The target is stage III sporulation protein D from Eubacteriales, a small DNA-binding regulator of genes used in spore formation; the sequence here may be one domain of it. The binder is a 94-residue miniprotein. Both the structures and the outcomes described below are computed, not measured, so whether any of these designs really binds is unknown.

Target sequence: MKESIKERVYQIAAYITESGATVRAAARVFDVSKSTVHSDMTVRLPLLDKGSARVVKAILNKNREERHIRGGESTKKKYGKMR

Starting design: MIKFFKLDGYDFKLYRSGKYMLLAAKVEGFTFILFKKRKKWIVVISENGEPVIPPVKFKAKSEEEAIEVFIEVIENFLKNGGKKVKPNKRYTIQ

Here is the predicted structure of the unmutated complex.
Amino acid sequence: MKESIKERVYQIAAYITESGATVRAAARVFDVSKSTVHSDMTVRLPLLDKGSARVVKAILNKNREERHIRGGESTKKKYGKMR
Amino acid sequence: MIKFFKLDGYDFKLYRSGKYMLLAAKVEGFTFILFKKRKKWIVVISENGEPVIPPVKFKAKSEEEAIEVFIEVIENFLKNGGKKVKPNKRYTIQ
Repeated sequence: MKESIKERVYQIAAYITESGATVRAAARVFDVSKSTVHSDMTVRLPLLDKGSARVVKAILNKNREERHIRGGESTKKKYGKMR
Repeated sequence: MIKFFKLDGYDFKLYRSGKYMLLAAKVEGFTFILFKKRKKWIVVISENGEPVIPPVKFKAKSEEEAIEVFIEVIENFLKNGGKKVKPNKRYTIQ
């Protein structure tokens, strides 16, 4: 893996960890595509540092769940009383 | 590698891997982040996972100078009500 790619991967990981950023926000900050951020965090980061990869994965999962709760639906979480 | 240190009353968290680094500080609900990209140093100020102003960019002769400028940017932002950084001779807003 090229040194410049490792740098990008570590910096994006640290940024997400500290700021709680979404993939979209990180992509804007680092001037890369959302797919690049996704690959950096899910494929490249685990090869470099599994601990950091676990932390970032948790943050990104939390961001996705908060988006679903806020933006539309979580059928199992919402239906509890209505069924 | 992760290191924690205090400087000028701020608590910093330093991420370092070889010659690459990212420095973070959390103050008054904002996250301030310093990193280098190519030939420039970049400060991003975030709230709730989103940048709140355009990045602040500057050049520095050393990492030590960059950290000094970073602290100045933090103080500038907070002095201006957590809304802006007034440009000066050491850095501009992009």

The starting design lays strands 2 to 5 and the loop after strand 5 against the target's helices. In the middle, the binder's L22, I33 and V44 meet the target's Y15, while the binder's F35 reaches the target's V29 and F30. Along one side, the binder's K13, Y15, A24, K26 and T31 gather around the target's E18. Y20 touches the target's E7, and S17 touches its Y10. In the loop, G49 shares a backbone-to-backbone H-bond with the target's S19, and E50 forms a salt bridge with its R28.

The first design carries G49D, in the loop after strand 5. Computed binding goes down by a wide margin, and the parent sequence stays as it was. The glycine's backbone H-bond with the target's S19 is gone; D49 instead touches the target's G20 and lies near its E66. Two acidic side chains close together repel, which probably contributes to the drop.

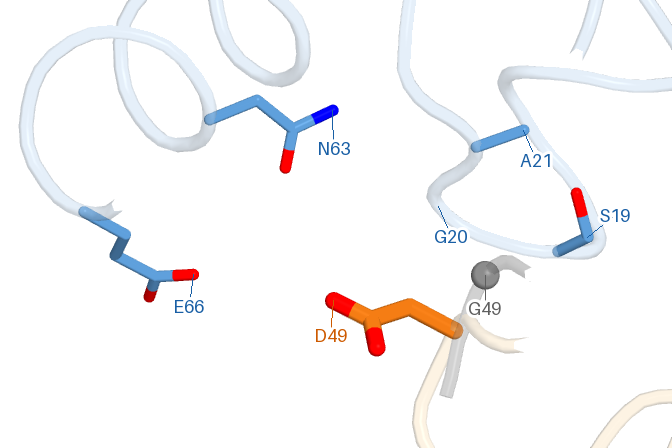
Close-up of G49D, with the old side chain in gray, the new one in orange, and the target's S19, G20, A21, N63 and E66 in blue. Only one of the repeated predictions is pictured each time, with dashes for its possible hydrogen bonds; the text goes by what most predictions agree on, which may be fewer bonds.

The next design has Y15H, on strand 2. Predicted binding is improved, and H15 is carried forward in the parent sequence. The histidine keeps everything the tyrosine had: contact with the target's A14 and E18, and an H-bond to E18. Elsewhere, K26 loses its packing against E18 and S46 its H-bond to the target's Y15. The listed contacts therefore don't explain the gain.

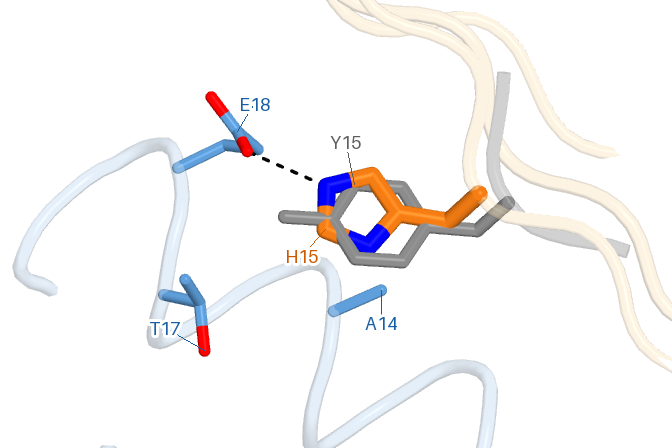
Close-up of Y15H, with the target's A14, T17 and E18.

F35E comes next, on strand 4. The modelled interaction gets much weaker, so F35 stays. In the parent, the phenylalanine lies against the target's Q11, V29 and F30; the glutamate keeps only F30, and K37 loses its H-bond to the backbone of F30. A charged side chain is a poor substitute for an aromatic one beside V29 and F30, which is a likely reason for the fall.

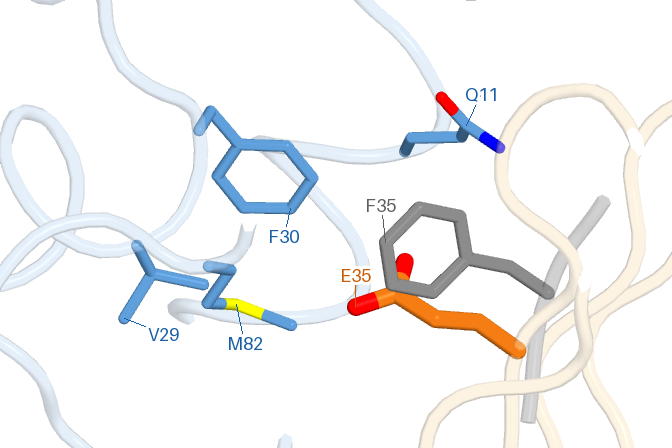
Close-up of F35E, with the target's Q11, V29, F30 and M82.

G49D is then tried again, now in a parent that carries H15. It again ranks far lower, and G49 is kept. The pattern matches the earlier one: the H-bond with the target's S19 disappears, and D49 sits by G20 with E66 close by. V44 gains contact with the target's V29, but that doesn't rescue the design. Acidic repulsion remains a reasonable inference.

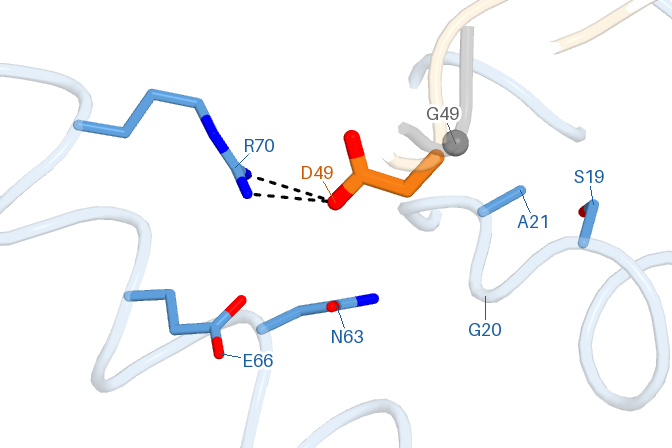
Close-up of G49D in the H15 parent, with the target's S19, G20, A21, N63, E66 and R70.

The following design joins L22F + F35W, on strands 3 and 4. Computed binding goes down sharply, and neither change is kept. F22 still touches the target's A14 and Y15 and adds Q11, while W35 holds Q11 and F30 but loses V29. K37 also gives up its H-bond to the backbone of F30. Both new side chains are larger, so crowding may be to blame, though the pair can't show which one matters more.

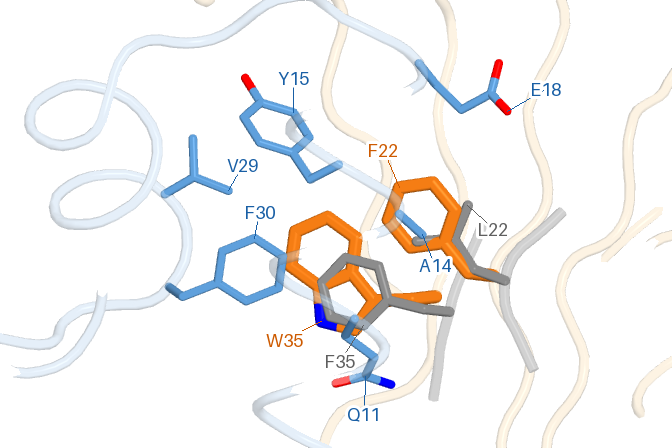
Close-up of L22F + F35W, with the target's Q11, A14, Y15, E18, V29 and F30.

A24V, on strand 3, is a modest enlargement. Predicted binding is nonetheless greatly reduced, and A24 remains. Both alanine and valine touch the target's E18, and L22 even gains contact with Q11, so the contact list doesn't account for the loss. The added bulk may fit badly here.

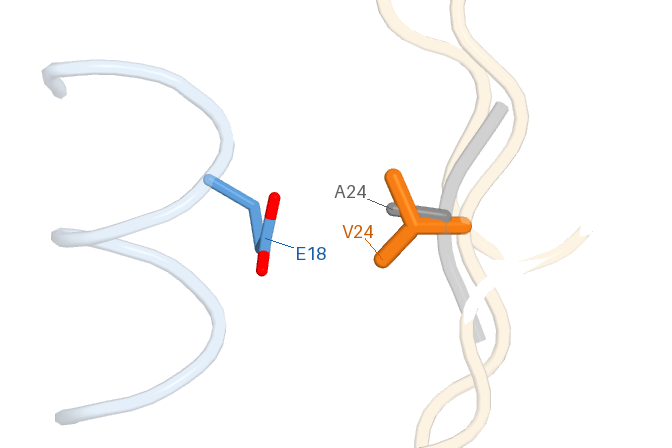
Close-up of A24V, with the target's E18.

The next design pairs A24K + I33L, on neighbouring strands. It ranks far below the parent sequence, which is unchanged. K24 adds a salt bridge to its contact with the target's E18, but K26 loses its H-bond to that residue's backbone. L33 still rests on the target's Y15. The new charge pairing evidently doesn't make up for whatever is lost, and a long side chain at position 24 may be part of the problem; the two changes aren't separated.

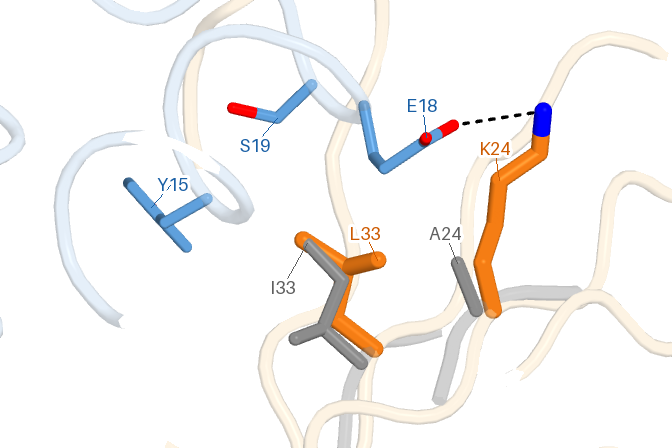
Close-up of A24K + I33L, with the target's Y15, E18 and S19.

With A24Q, position 24 receives a polar, uncharged side chain. The modelled interaction gets much weaker, and the alanine is retained. Q24 keeps the contact with the target's E18 and adds an H-bond to it, while V44 gains V29. On paper this is a richer interface, so the contacts don't explain the result. Size is again a possible reason, since glutamine is also larger than alanine.

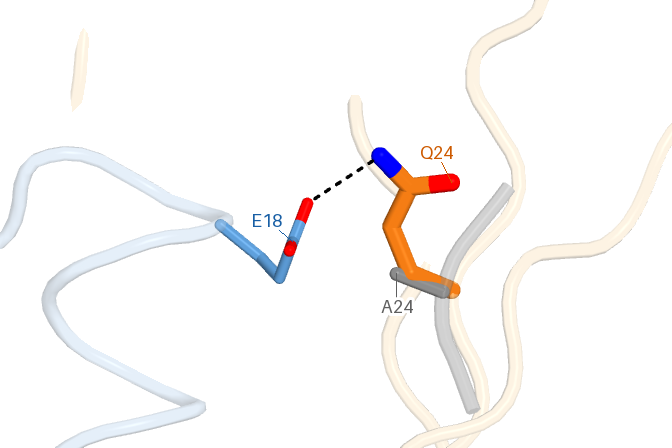
Close-up of A24Q, with the target's E18.

F35R returns to strand 4 with a basic side chain. Predicted binding is reduced, plainly though less severely than with F35E, and F35 stays in the parent sequence. R35 holds on to the target's Q11 and F30 and H-bonds to Q11, but contact with V29 goes. The backbone H-bond from K36 to Q11 and the K37 H-bond to the backbone of F30 are lost too. Replacing an aromatic ring with a charged chain beside V29 probably costs more than the new H-bond returns.

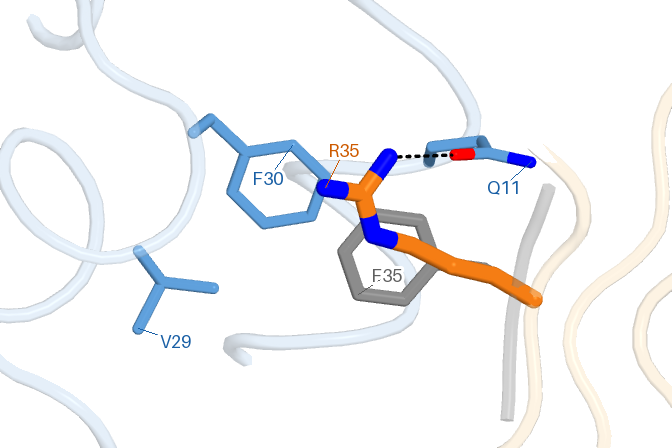
Close-up of F35R, with the target's Q11, V29 and F30.

Next come S17N + L22I together, on strands 2 and 3. This design ranks lower, and S17 and L22 are kept. N17 makes an H-bond to the target's Y10, where serine had only a marginal contact. I22 gains Q11 but loses the target's Y15. That lost contact may matter, since isoleucine is shaped differently from leucine, but the pairing leaves the cause open.

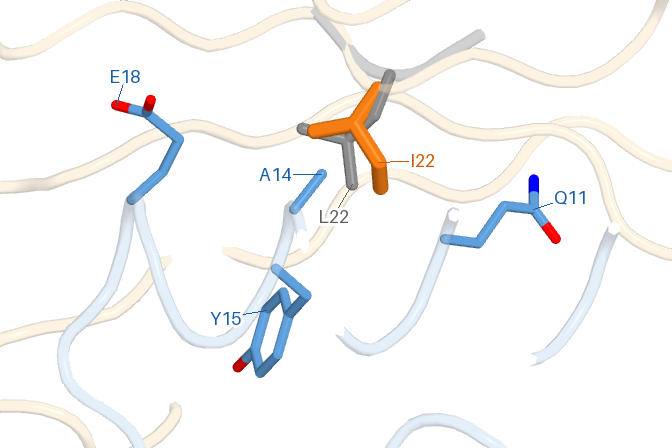
Close-up of L22I from the S17N + L22I design, with the target's Q11, A14, Y15 and E18.

Y20M + P51E changes strand 3 and the loop after strand 5. Computed binding goes up, and both changes enter the parent sequence alongside H15. M20 keeps the target's E7, Y10 and Q11 but gives up A14. E51 forms a salt bridge with the target's R28, where proline made only slight contact with Y15 and V29. Opposite charges attract, so E51 plausibly helps, but no design tests either change alone.

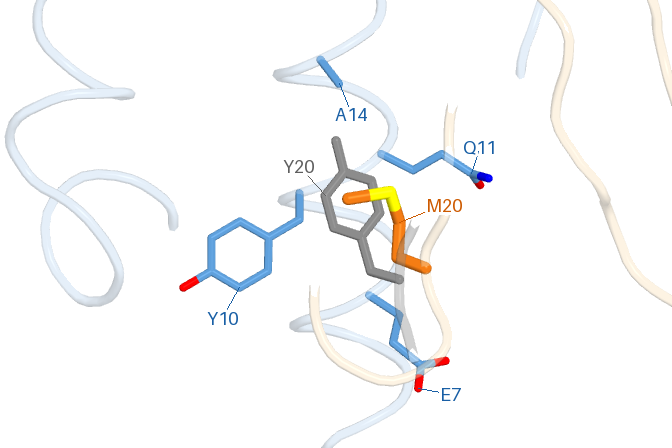
Close-up of Y20M from the Y20M + P51E design, with the target's E7, Y10, Q11 and A14.

H15F + T31L makes strands 2 and 4 greasier. Predicted binding falls a long way, and the parent sequence stands. F15 still touches the target's A14 and E18 but can't keep the H-bond to E18. L31 broadens its contact to Y15, E18 and S19, yet A24 loses E18 and E51 loses its salt bridge with R28. Losing a polar partner for E18 is a plausible cost, although the two changes are not isolated.

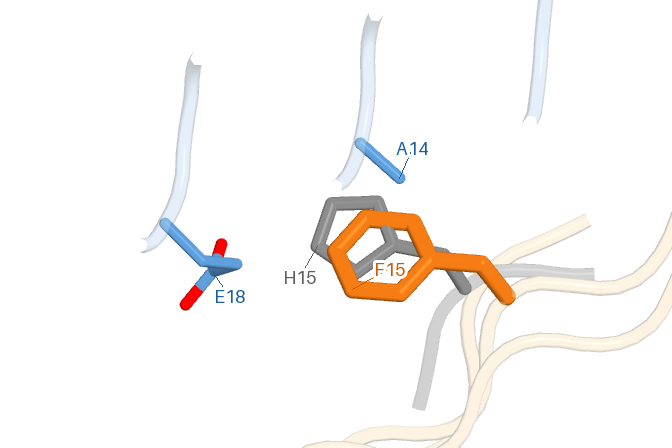
Close-up of H15F from the H15F + T31L design, with the target's A14 and E18.

I33T puts a smaller, more polar residue on strand 4. Predicted binding is essentially unchanged, and I33 stays. T33 keeps the target's Y15 but drops S19. Around it, T31 gains S19, and V44 and E51 gain V29, while the salt bridge between E51 and R28 is lost. These gains and losses may roughly cancel.

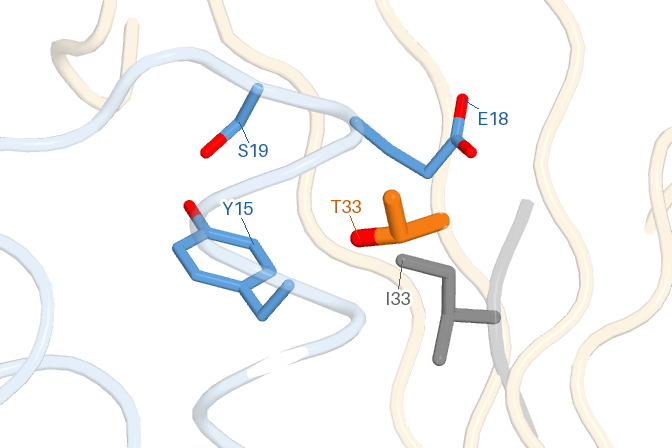
Close-up of I33T, with the target's Y15, E18 and S19.

L22A trims the strand 3 leucine to a stub. The modelled interaction gets much weaker, and L22 is kept. Contact with the target's Y15 goes and only a trace of A14 remains; M21's backbone H-bond to Q11, F35's contact with V29 and K37's H-bond to the backbone of F30 also vanish. Alanine is probably too small to fill the space leucine occupies.

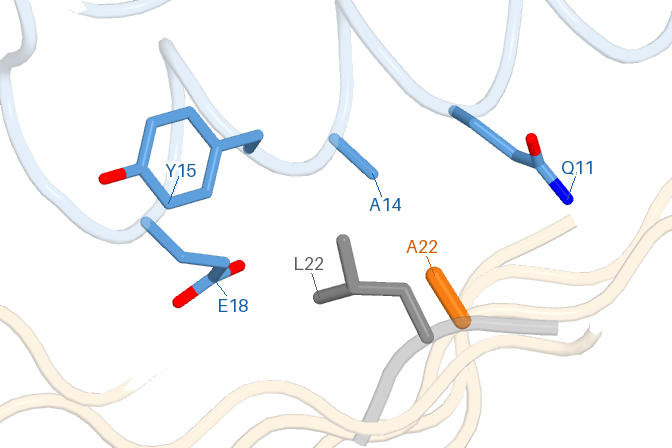
Close-up of L22A, with the target's Q11, A14, Y15 and E18.

K13A + K37R alters strands 2 and 4. It ranks about level with the parent sequence, which isn't replaced. A13 loses the salt bridge with the target's E18. R37 keeps the H-bond to the backbone of F30 and adds contact with that residue, while the binder's R38 gains a salt bridge with D31. One loss may offset the other gains, but the pair can't prove it.

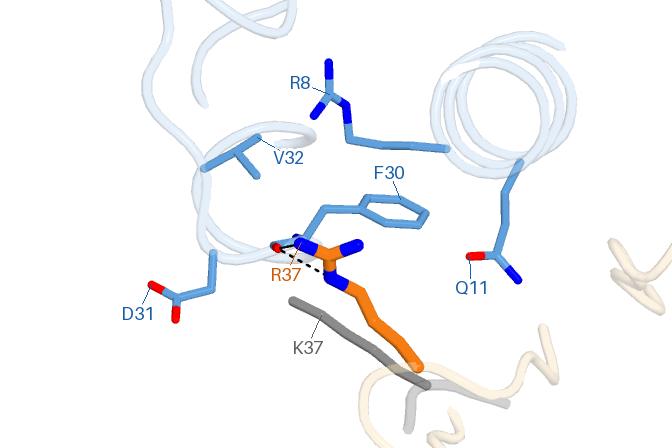
Close-up of K37R from the K13A + K37R design, with the target's R8, Q11, F30, D31 and V32.

M21I + V44A touches strands 3 and 5. Computed binding barely moves, and M21 and V44 remain. I21 keeps its backbone H-bond to the target's Q11 and adds contact with Y10 and Q11; A44 still meets the target's Y15. M20 loses E7 and Y10, and S17 loses Y10. Again, gains and losses may balance.

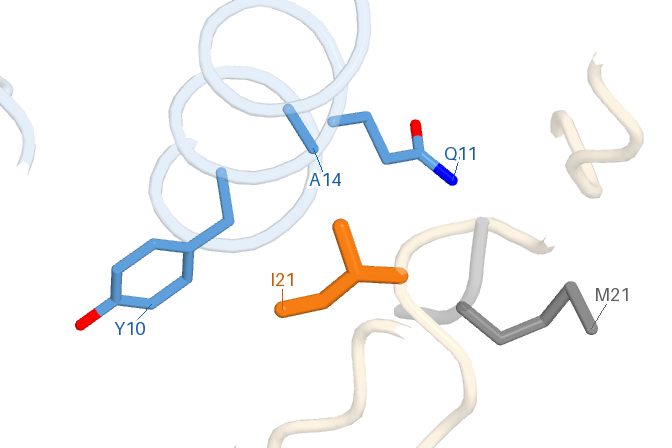
Close-up of M21I from the M21I + V44A design, with the target's Y10, Q11 and A14.

The highest-ranked design overall carries Y15H, Y20M and P51E, and its predicted binding is far better than that of the starting design.

Final design: MIKFFKLDGYDFKLHRSGKMMLLAAKVEGFTFILFKKRKKWIVVISENGEEVIPPVKFKAKSEEEAIEVFIEVIENFLKNGGKKVKPNKRYTIQ

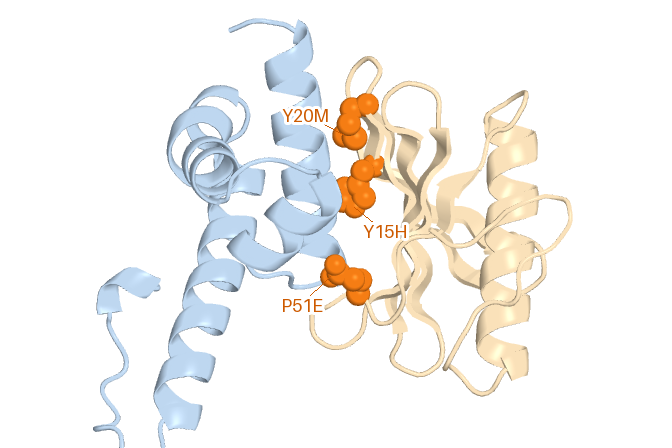
The whole final complex, with the target in pale blue, the binder in pale orange, and the side chains that differ from the start as orange spheres.

For this target, the predictions favor a greasy center with polar and charged contacts around it. Position 35 wants phenylalanine, set against the target's Q11, V29 and F30: glutamate and arginine both lower the ranking, and so does tryptophan when paired with L22F. Position 22 wants leucine against A14 and Y15; alanine alone is far worse, while isoleucine and phenylalanine fare badly only in paired designs. Position 24 favors small alanine beside E18. Valine and glutamine each fail there, as does lysine alongside I33L, so extra contacts with E18 are no guarantee of a better design.

At position 15, histidine is favored over tyrosine, and a side chain that can H-bond to E18 looks sensible, though phenylalanine was tried only with T31L. At position 49, keep glycine and avoid aspartate, which fails in both parents near the acidic E66. Methionine at 20 and glutamate at 51 are favored as a pair, with E51 facing the basic R28. Position 33 tolerates threonine, and the pairs K13A + K37R and M21I + V44A change little, so those sites seem more forgiving, at least in those combinations.